# Shaping a nanobody against a Bacteroidales dehydratase

The starting design is a nanobody that sits on a loop-rich patch of a Bacteroidales 3-hydroxyacyl-ACP dehydratase, an enzyme of fatty acid synthesis. Every structure and outcome here is computed rather than measured.

Target sequence: MLLNSYFEITNKVATDDGFRYSVKLNPDHEVYKGHFPGMPVCPGVCSTQMIRECIQEATGVKLLISELKQVKFSSLITPNENPNLDIVFSLSDEGDSYKTKCTIESGDTTFLTLKGELKKMQ

Starting nanobody: QVQLVESGGGLVQAGGSLRLSCTASGRISDQFLFAWFRQAPGKEREFLATVLDNSGRAYYMDSVKGRFTISRDKGKNTVYLQMDSLKPEDTAVYYCTAADFGYLDFDYWGQGTQVTVSS

Predicted starting complex, target first:
Amino acid sequence: MLLNSYFEITNKVATDDGFRYSVKLNPDHEVYKGHFPGMPVCPGVCSTQMIRECIQEATGVKLLISELKQVKFSSLITPNENPNLDIVFSLSDEGDSYKTKCTIESGDTTFLTLKGELKKMQ
Amino acid sequence: QVQLVESGGGLVQAGGSLRLSCTASGRISDQFLFAWFRQAPGKEREFLATVLDNSGRAYYMDSVKGRFTISRDKGKNTVYLQMDSLKPEDTAVYYCTAADFGYLDFDYWGQGTQVTVSS
Repeated sequence: MLLNSYFEITNKVATDDGFRYSVKLNPDHEVYKGHFPGMPVCPGVCSTQMIRECIQEATGVKLLISELKQVKFSSLITPNENPNLDIVFSLSDEGDSYKTKCTIESGDTTFLTLKGELKKMQ
Repeated sequence: QVQLVESGGGLVQAGGSLRLSCTASGRISDQFLFAWFRQAPGKEREFLATVLDNSGRAYYMDSVKGRFTISRDKGKNTVYLQMDSLKPEDTAVYYCTAADFGYLDFDYWGQGTQVTVSS
């Protein structure tokens, strides 16, 4: 669980087909100890878990990433320089799952784009 | 999968400059992050700089900021470290390394190139 440890949600806004979540990263999180002394860098797997946790918060449904059709990392997230991010996603309810398209961005910088599917648990 | 070969090390006077090169071969894509580390005698390996994206955005540790410049030439699959205003404390073996963005585990390392800065 990364929420309230690795990051916190600071705002949520509904969009036409999904949500925009504003988050603040914790640059002092212990995950960064192995990812460059003095320069925290977000691993891509933490970014995908953060997306899943935001979608869980938005839907109220426990989710597991069942498929990643596309994940493109366009720029490295550095929490000291980019502590505030927007996670923008769309959702399509497929019954047993959600299909999603998601970006992580800050201002004009896109860090990650993702297309995938999350299975509903329980 | 990815092989890295450094070159350009050598002996230089304090205040001088060197340009290190790292040529990458194998399964290379824009989903790989390249970085430079160094290891001075008796010290732990130290991160120096990384290219953050294809637009030239880069990050530097304070010890080298303003003196060192990292860059990437995608056409030649080569990453450079331009080192200016060199000091004796910059004496070390310099390593090029690569990681995929997903895990940021630097799994690919060159053999290293020696840089010696005399006073």

Numbering is sequential along each chain, not by an antibody scheme. The binder's CDR3 makes backbone hydrogen bonds to target G44 and V45, CDR2 lies along target S75 to T78, and CDR1 reaches target K72 and F73.

## 1. D53→E/Y59→M

Binder D53 hydrogen-bonds to target S75, while binder Y59 bonds to the target's G38 backbone and touches its M39. Can D53→E/Y59→M be regarded as beneficial?

No, it is predicted to be detrimental. The variant has no reliable pose, so contacts cannot tell us why.

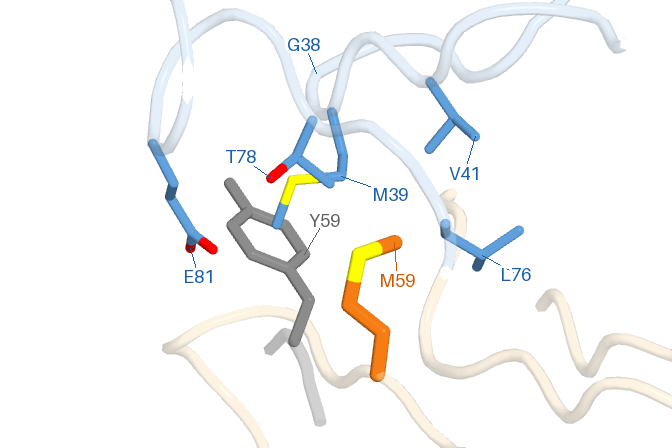
Y59→M near target G38, M39 and L76, with the old side chain gray, the new one orange and target residues blue. Only one of the repeated predictions is pictured each time, with dashes for its possible hydrogen bonds; the discussion ignores those that don't recur across predictions.

## 2. L104→Q

Binder L104 nestles among target H35, V41, P43 and L76. With L104→Q, does the binder become less sticky?

Yes, it is predicted to be less sticky. Its placement is uncertain, but a polar amide plausibly suits these largely nonpolar neighbors poorly.

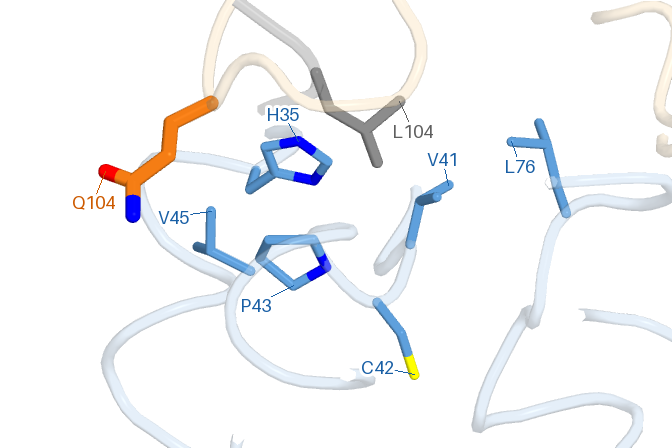
L104→Q among target H35, V41, P43 and L76.

## 3. L33→N/Y59→F

Binder L33 touches target L76, and Y59 meets target G38 and M39. If only improvements count, does L33→N/Y59→F qualify?

It doesn't; predicted binding goes down. Losing either a nonpolar side chain or the tyrosine hydroxyl could matter, but there is no dependable pose to consult.

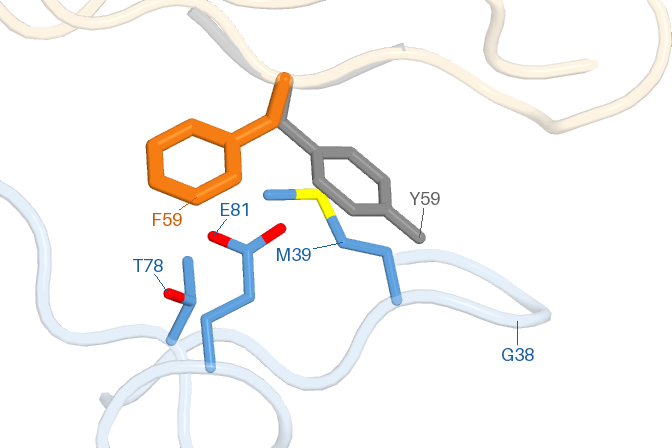
Y59→F, overlaid on the earlier design's pose, near target G38 and M39.

## 4. R57→F

Binder R57 hydrogen-bonds to the target's S75, T78, N82 and L76 backbone. What is your call on R57→F: keep, cut, or indifferent?

Cut; predicted binding worsens greatly, and the starting design remains the running best. The pose is unresolved, though a phenyl ring cannot supply those hydrogen bonds, which may explain the drop.

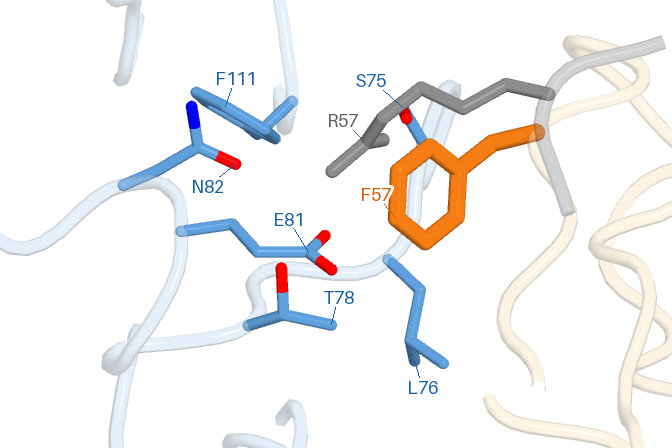
R57→F, overlaid on the earlier design's pose, near target S75, T78 and N82.

## 5. L52→D/G102→M

Binder L52 pairs backbones with target L76 and touches target L76 and T78. Binder G102 pairs backbones with target G44 and V45. Is L52→D/G102→M beneficial for engaging the target?

Yes, the predicted benefit is large, and this becomes the running best. M102 keeps the backbone bonds and adds packing against target G44, V45, V71 and F73, probably filling space that glycine leaves empty. D52 touches target L76 and bonds to its backbone. Elsewhere, binder N54 gains a bond to the target's F73 backbone, binder D30 loses its salt bridge to target K72, and binder D53 leaves target S75. Neither change can take sole credit.

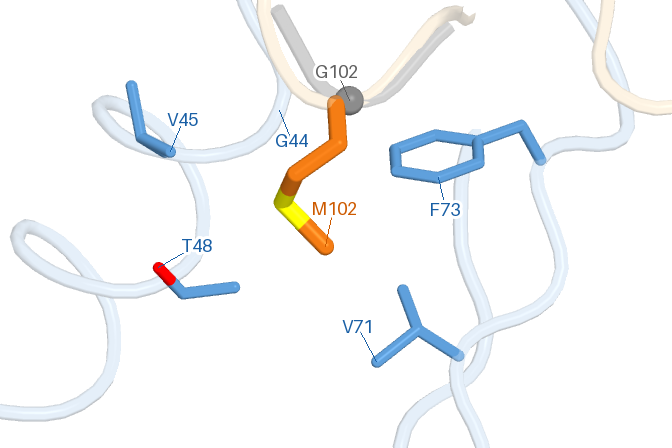
G102→M beside target G44, V45, V71 and F73.

## 6. N54→D

Binder N54 now bonds to the target's F73 backbone and rests against its S74. Does N54→D make the binder less sticky?

Yes, the modelled grip weakens. D54 only grazes target K72, F73 and S74, perhaps because a carboxylate sits poorly against this stretch of backbone.

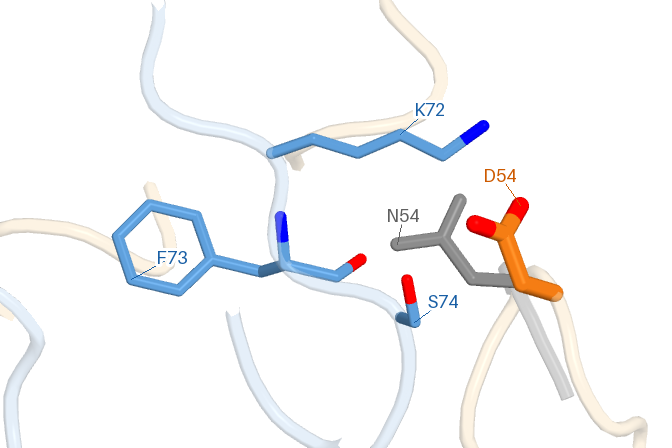
N54→D beside target K72, F73 and S74.

## 7. S55→F/L104→F

Binder S55 touches target S75. Binder L104 contacts target H35, V41 and P43, its backbone bonding to that histidine. Does S55→F/L104→F qualify as an improvement?

It doesn't; computed binding falls. F55 adds contact with target S74, and F104 with target C42, but the bond to target H35 disappears. The ring at 104 may be too bulky, although either change could be responsible.

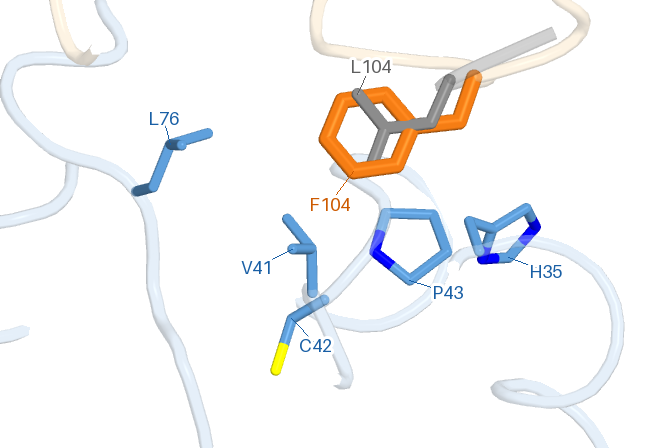
L104→F among target H35, V41, C42 and P43.

## 8. D52→N

Binder D52 leans on target L76 and bonds to its backbone. Would you keep D52→N, cut it, or shrug?

Cut it; predicted binding worsens. N52 bonds to the target's S74 backbone instead, and binder M102 loses target V71. This suggests that aspartate itself helps seat the binder.

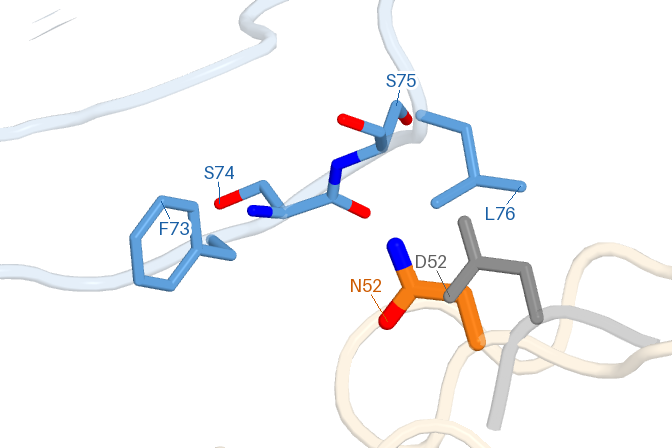
D52→N near target S74, S75 and L76.

## 9. Y59→V/L104→V

Binder Y59 now covers target M39, L76 and T78, while L104 meets target H35, V41 and P43. Can we call Y59→V/L104→V beneficial?

No, the prediction is unfavorable. V59 loses target L76, yet V104 keeps its neighbors and adds target F36, and binder R57 and D105 gain hydrogen bonds. The shorter side chains may fit less snugly, but the contacts give no clear explanation.

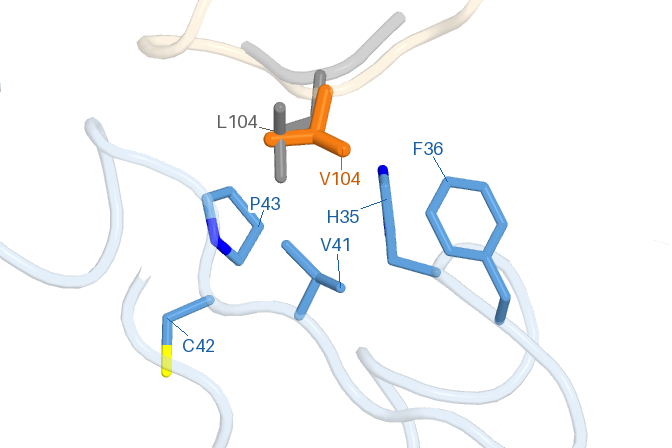
L104→V among target H35, F36, V41 and P43.

## 10. Q31→N/Y103→M

Binder Q31 just brushes target V71 and F73, and Y103 rests on target V45. With Q31→N/Y103→M, is the binder less sticky?

No, it is predicted to be stickier, and becomes the running best. N31 settles against target F73, while M103 retains target V45. A closer fit at either site could account for the gain.

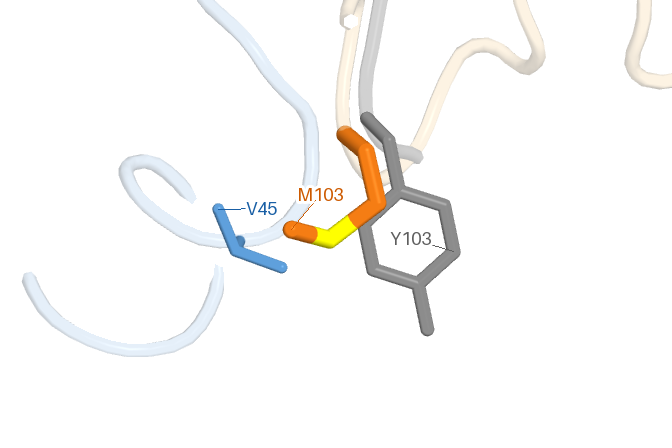
Y103→M beside target V45.

## 11. T50→Y/F106→S

Binder T50 and F106 both touch target F36. Does T50→Y/F106→S earn a place?

It doesn't; expected binding drops. Y50 spreads across target F36, M39, V41 and L76, but S106 makes no lasting contact and binder Y59 loses target L76. The added packing apparently fails to repay the losses.

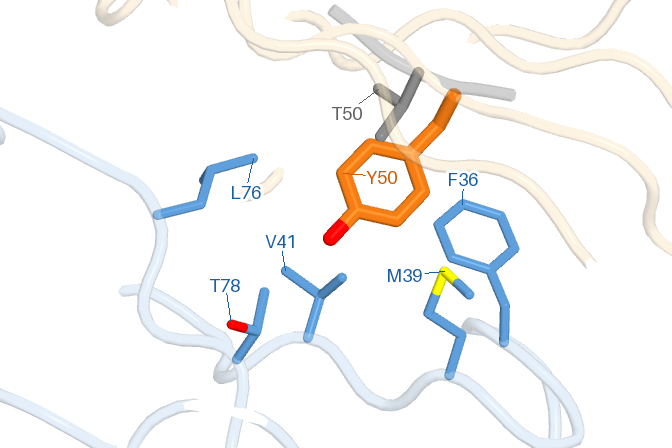
T50→Y near target F36, M39, V41 and L76.

## 12. F101→L

Binder F101 pairs backbones with target G44 and touches target F73 and L76. Your call on F101→L: keep, cut, or indifferent?

Keep; predicted binding improves, giving a new running best. L101 preserves the backbone bond and contact with target F73 but gives up target L76. Leucine may fit more comfortably, though the contacts alone do not explain the gain.

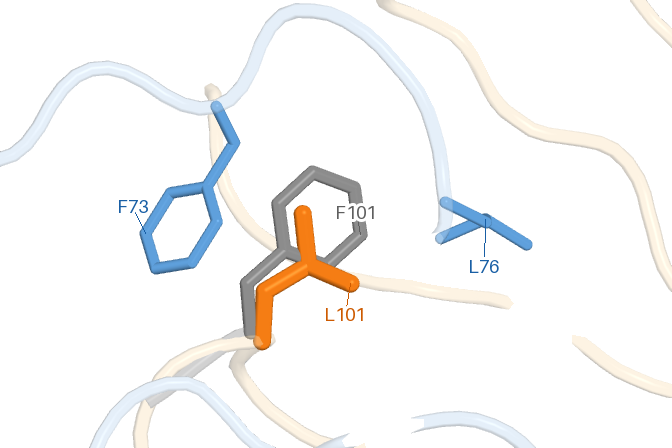
F101→L beside target F73 and L76.

## 13. N54→R

Binder N54 lies against the target's F73 and S74 and bonds to the former's backbone. Is N54→R beneficial?

No, it is predicted to be about neutral and is not carried forward. R54 loses the bond but keeps both packing contacts. Since aspartate loses both bond and packing and fares worse, packing or avoiding negative charge may matter more than the bond.

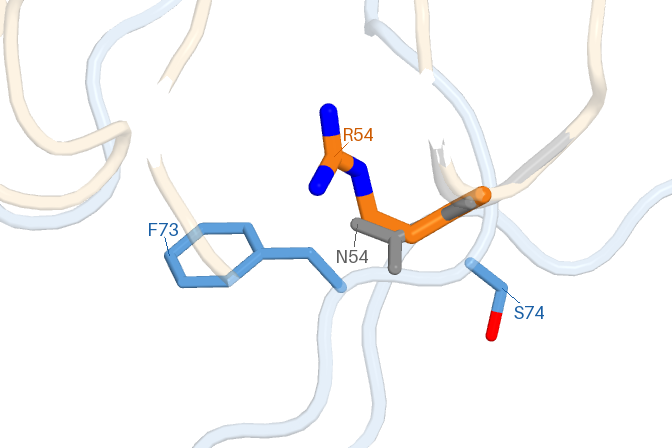
N54→R beside target F73 and S74.

## 14. D52→Y/Y59→R

Binder D52 holds the target's L76 backbone, and Y59 covers target M39, L76 and T78. Does D52→Y/Y59→R leave the binder less sticky?

Yes, far less sticky in the prediction. Y52 bonds to the target's F73 backbone instead, and binder N54 loses its packing. R59 keeps target M39 and forms a salt bridge with target E81, while binder R57 loses its own. The pair seems to disrupt CDR2 while merely relocating a salt bridge.

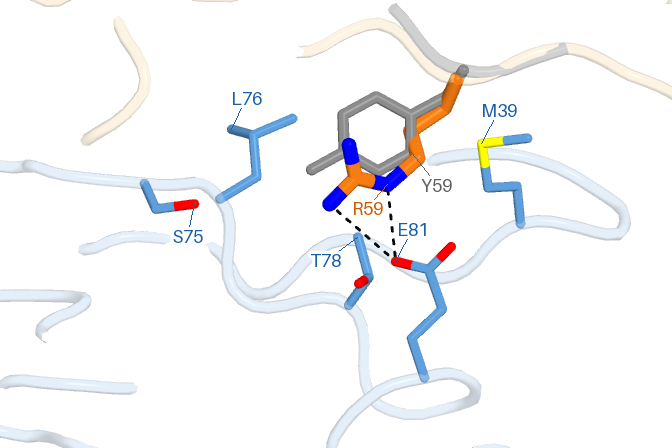
Y59→R near target M39, L76, T78 and E81.

## 15. A35→R/L104→H

Binder A35 touches target F36, and L104 sits among target H35, V41 and P43. Does A35→R/L104→H qualify as a gain?

It doesn't; predicted binding falls steeply. R35 still touches target F36, but binder F37, F47 and T50 all lose it. H104 trades target V41 for target V31. Both changes put polar groups at largely nonpolar sites, a likely cost.

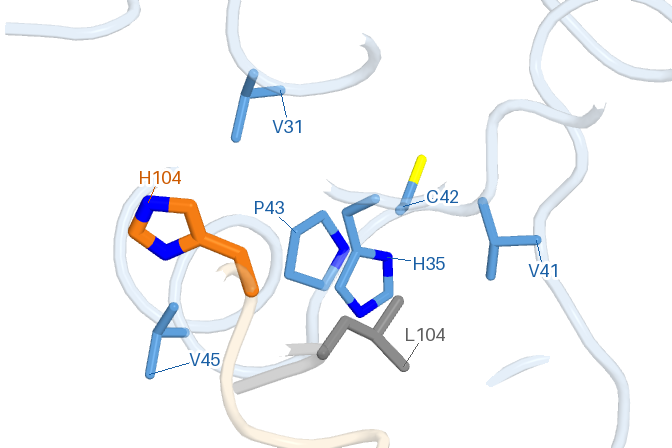
L104→H among target V31, H35, V41 and P43.

## 16. R57→I/F106→W

Binder R57 forms a salt bridge with target E81, and F106 lies against target H35 and F36. Keep, cut, or indifferent for R57→I/F106→W?

Cut; modelled binding is far worse. W106 keeps those neighbors and adds a bond to the target's G34 backbone, but I57 finds no stable partner. Losing arginine is the likelier cause, given step 4, though tryptophan may contribute.

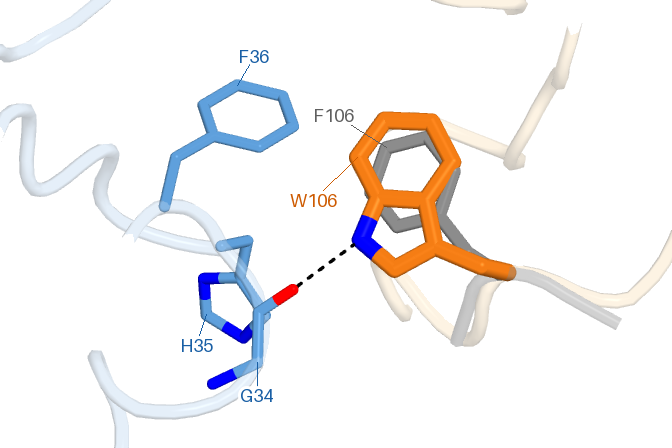
F106→W beside target G34, H35 and F36.

## What this target wants

The overall best design comes from step 12 and carries Q31→N/L52→D/F101→L/G102→M/Y103→M. It is predicted to bind far better than the start, with a confidently modelled interface.

Final nanobody: QVQLVESGGGLVQAGGSLRLSCTASGRISDNFLFAWFRQAPGKEREFLATVDDNSGRAYYMDSVKGRFTISRDKGKNTVYLQMDSLKPEDTAVYYCTAADLMMLDFDYWGQGTQVTVSS

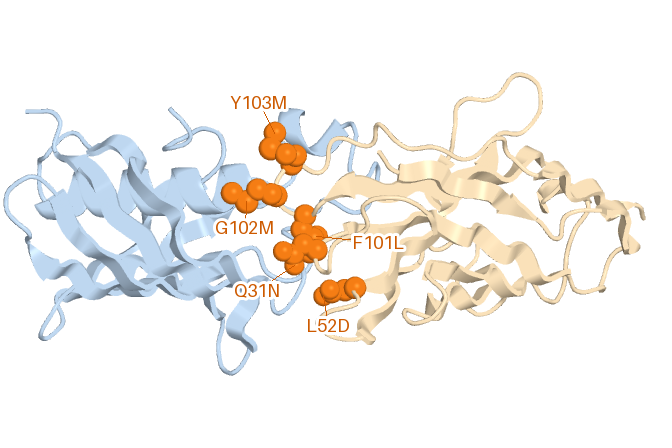
The final complex, with the target pale blue, the binder pale orange and side chains that differ from the start as orange spheres.

The predictions favor a CDR3 whose backbone bonds to target G44 and V45 and whose side chains at 101 to 104 are nonpolar and nonaromatic: leucine, methionine, methionine and leucine. They also favor a largely nonpolar cradle for target F36, including binder A35, F37, F47 and F106.

In CDR2, they favor aspartate at 52 for the target's L76 backbone, arginine at 57 for target E81, and tyrosine at 59 across target M39, L76 and T78. Binder position 54 accepts asparagine or arginine, while aspartate is disfavored.

Every variant replacing binder R57, Y59 or L104 is predicted to bind worse, so those replacements are best avoided, though most come paired with another change. Extra contacts alone are no guarantee of better predicted binding.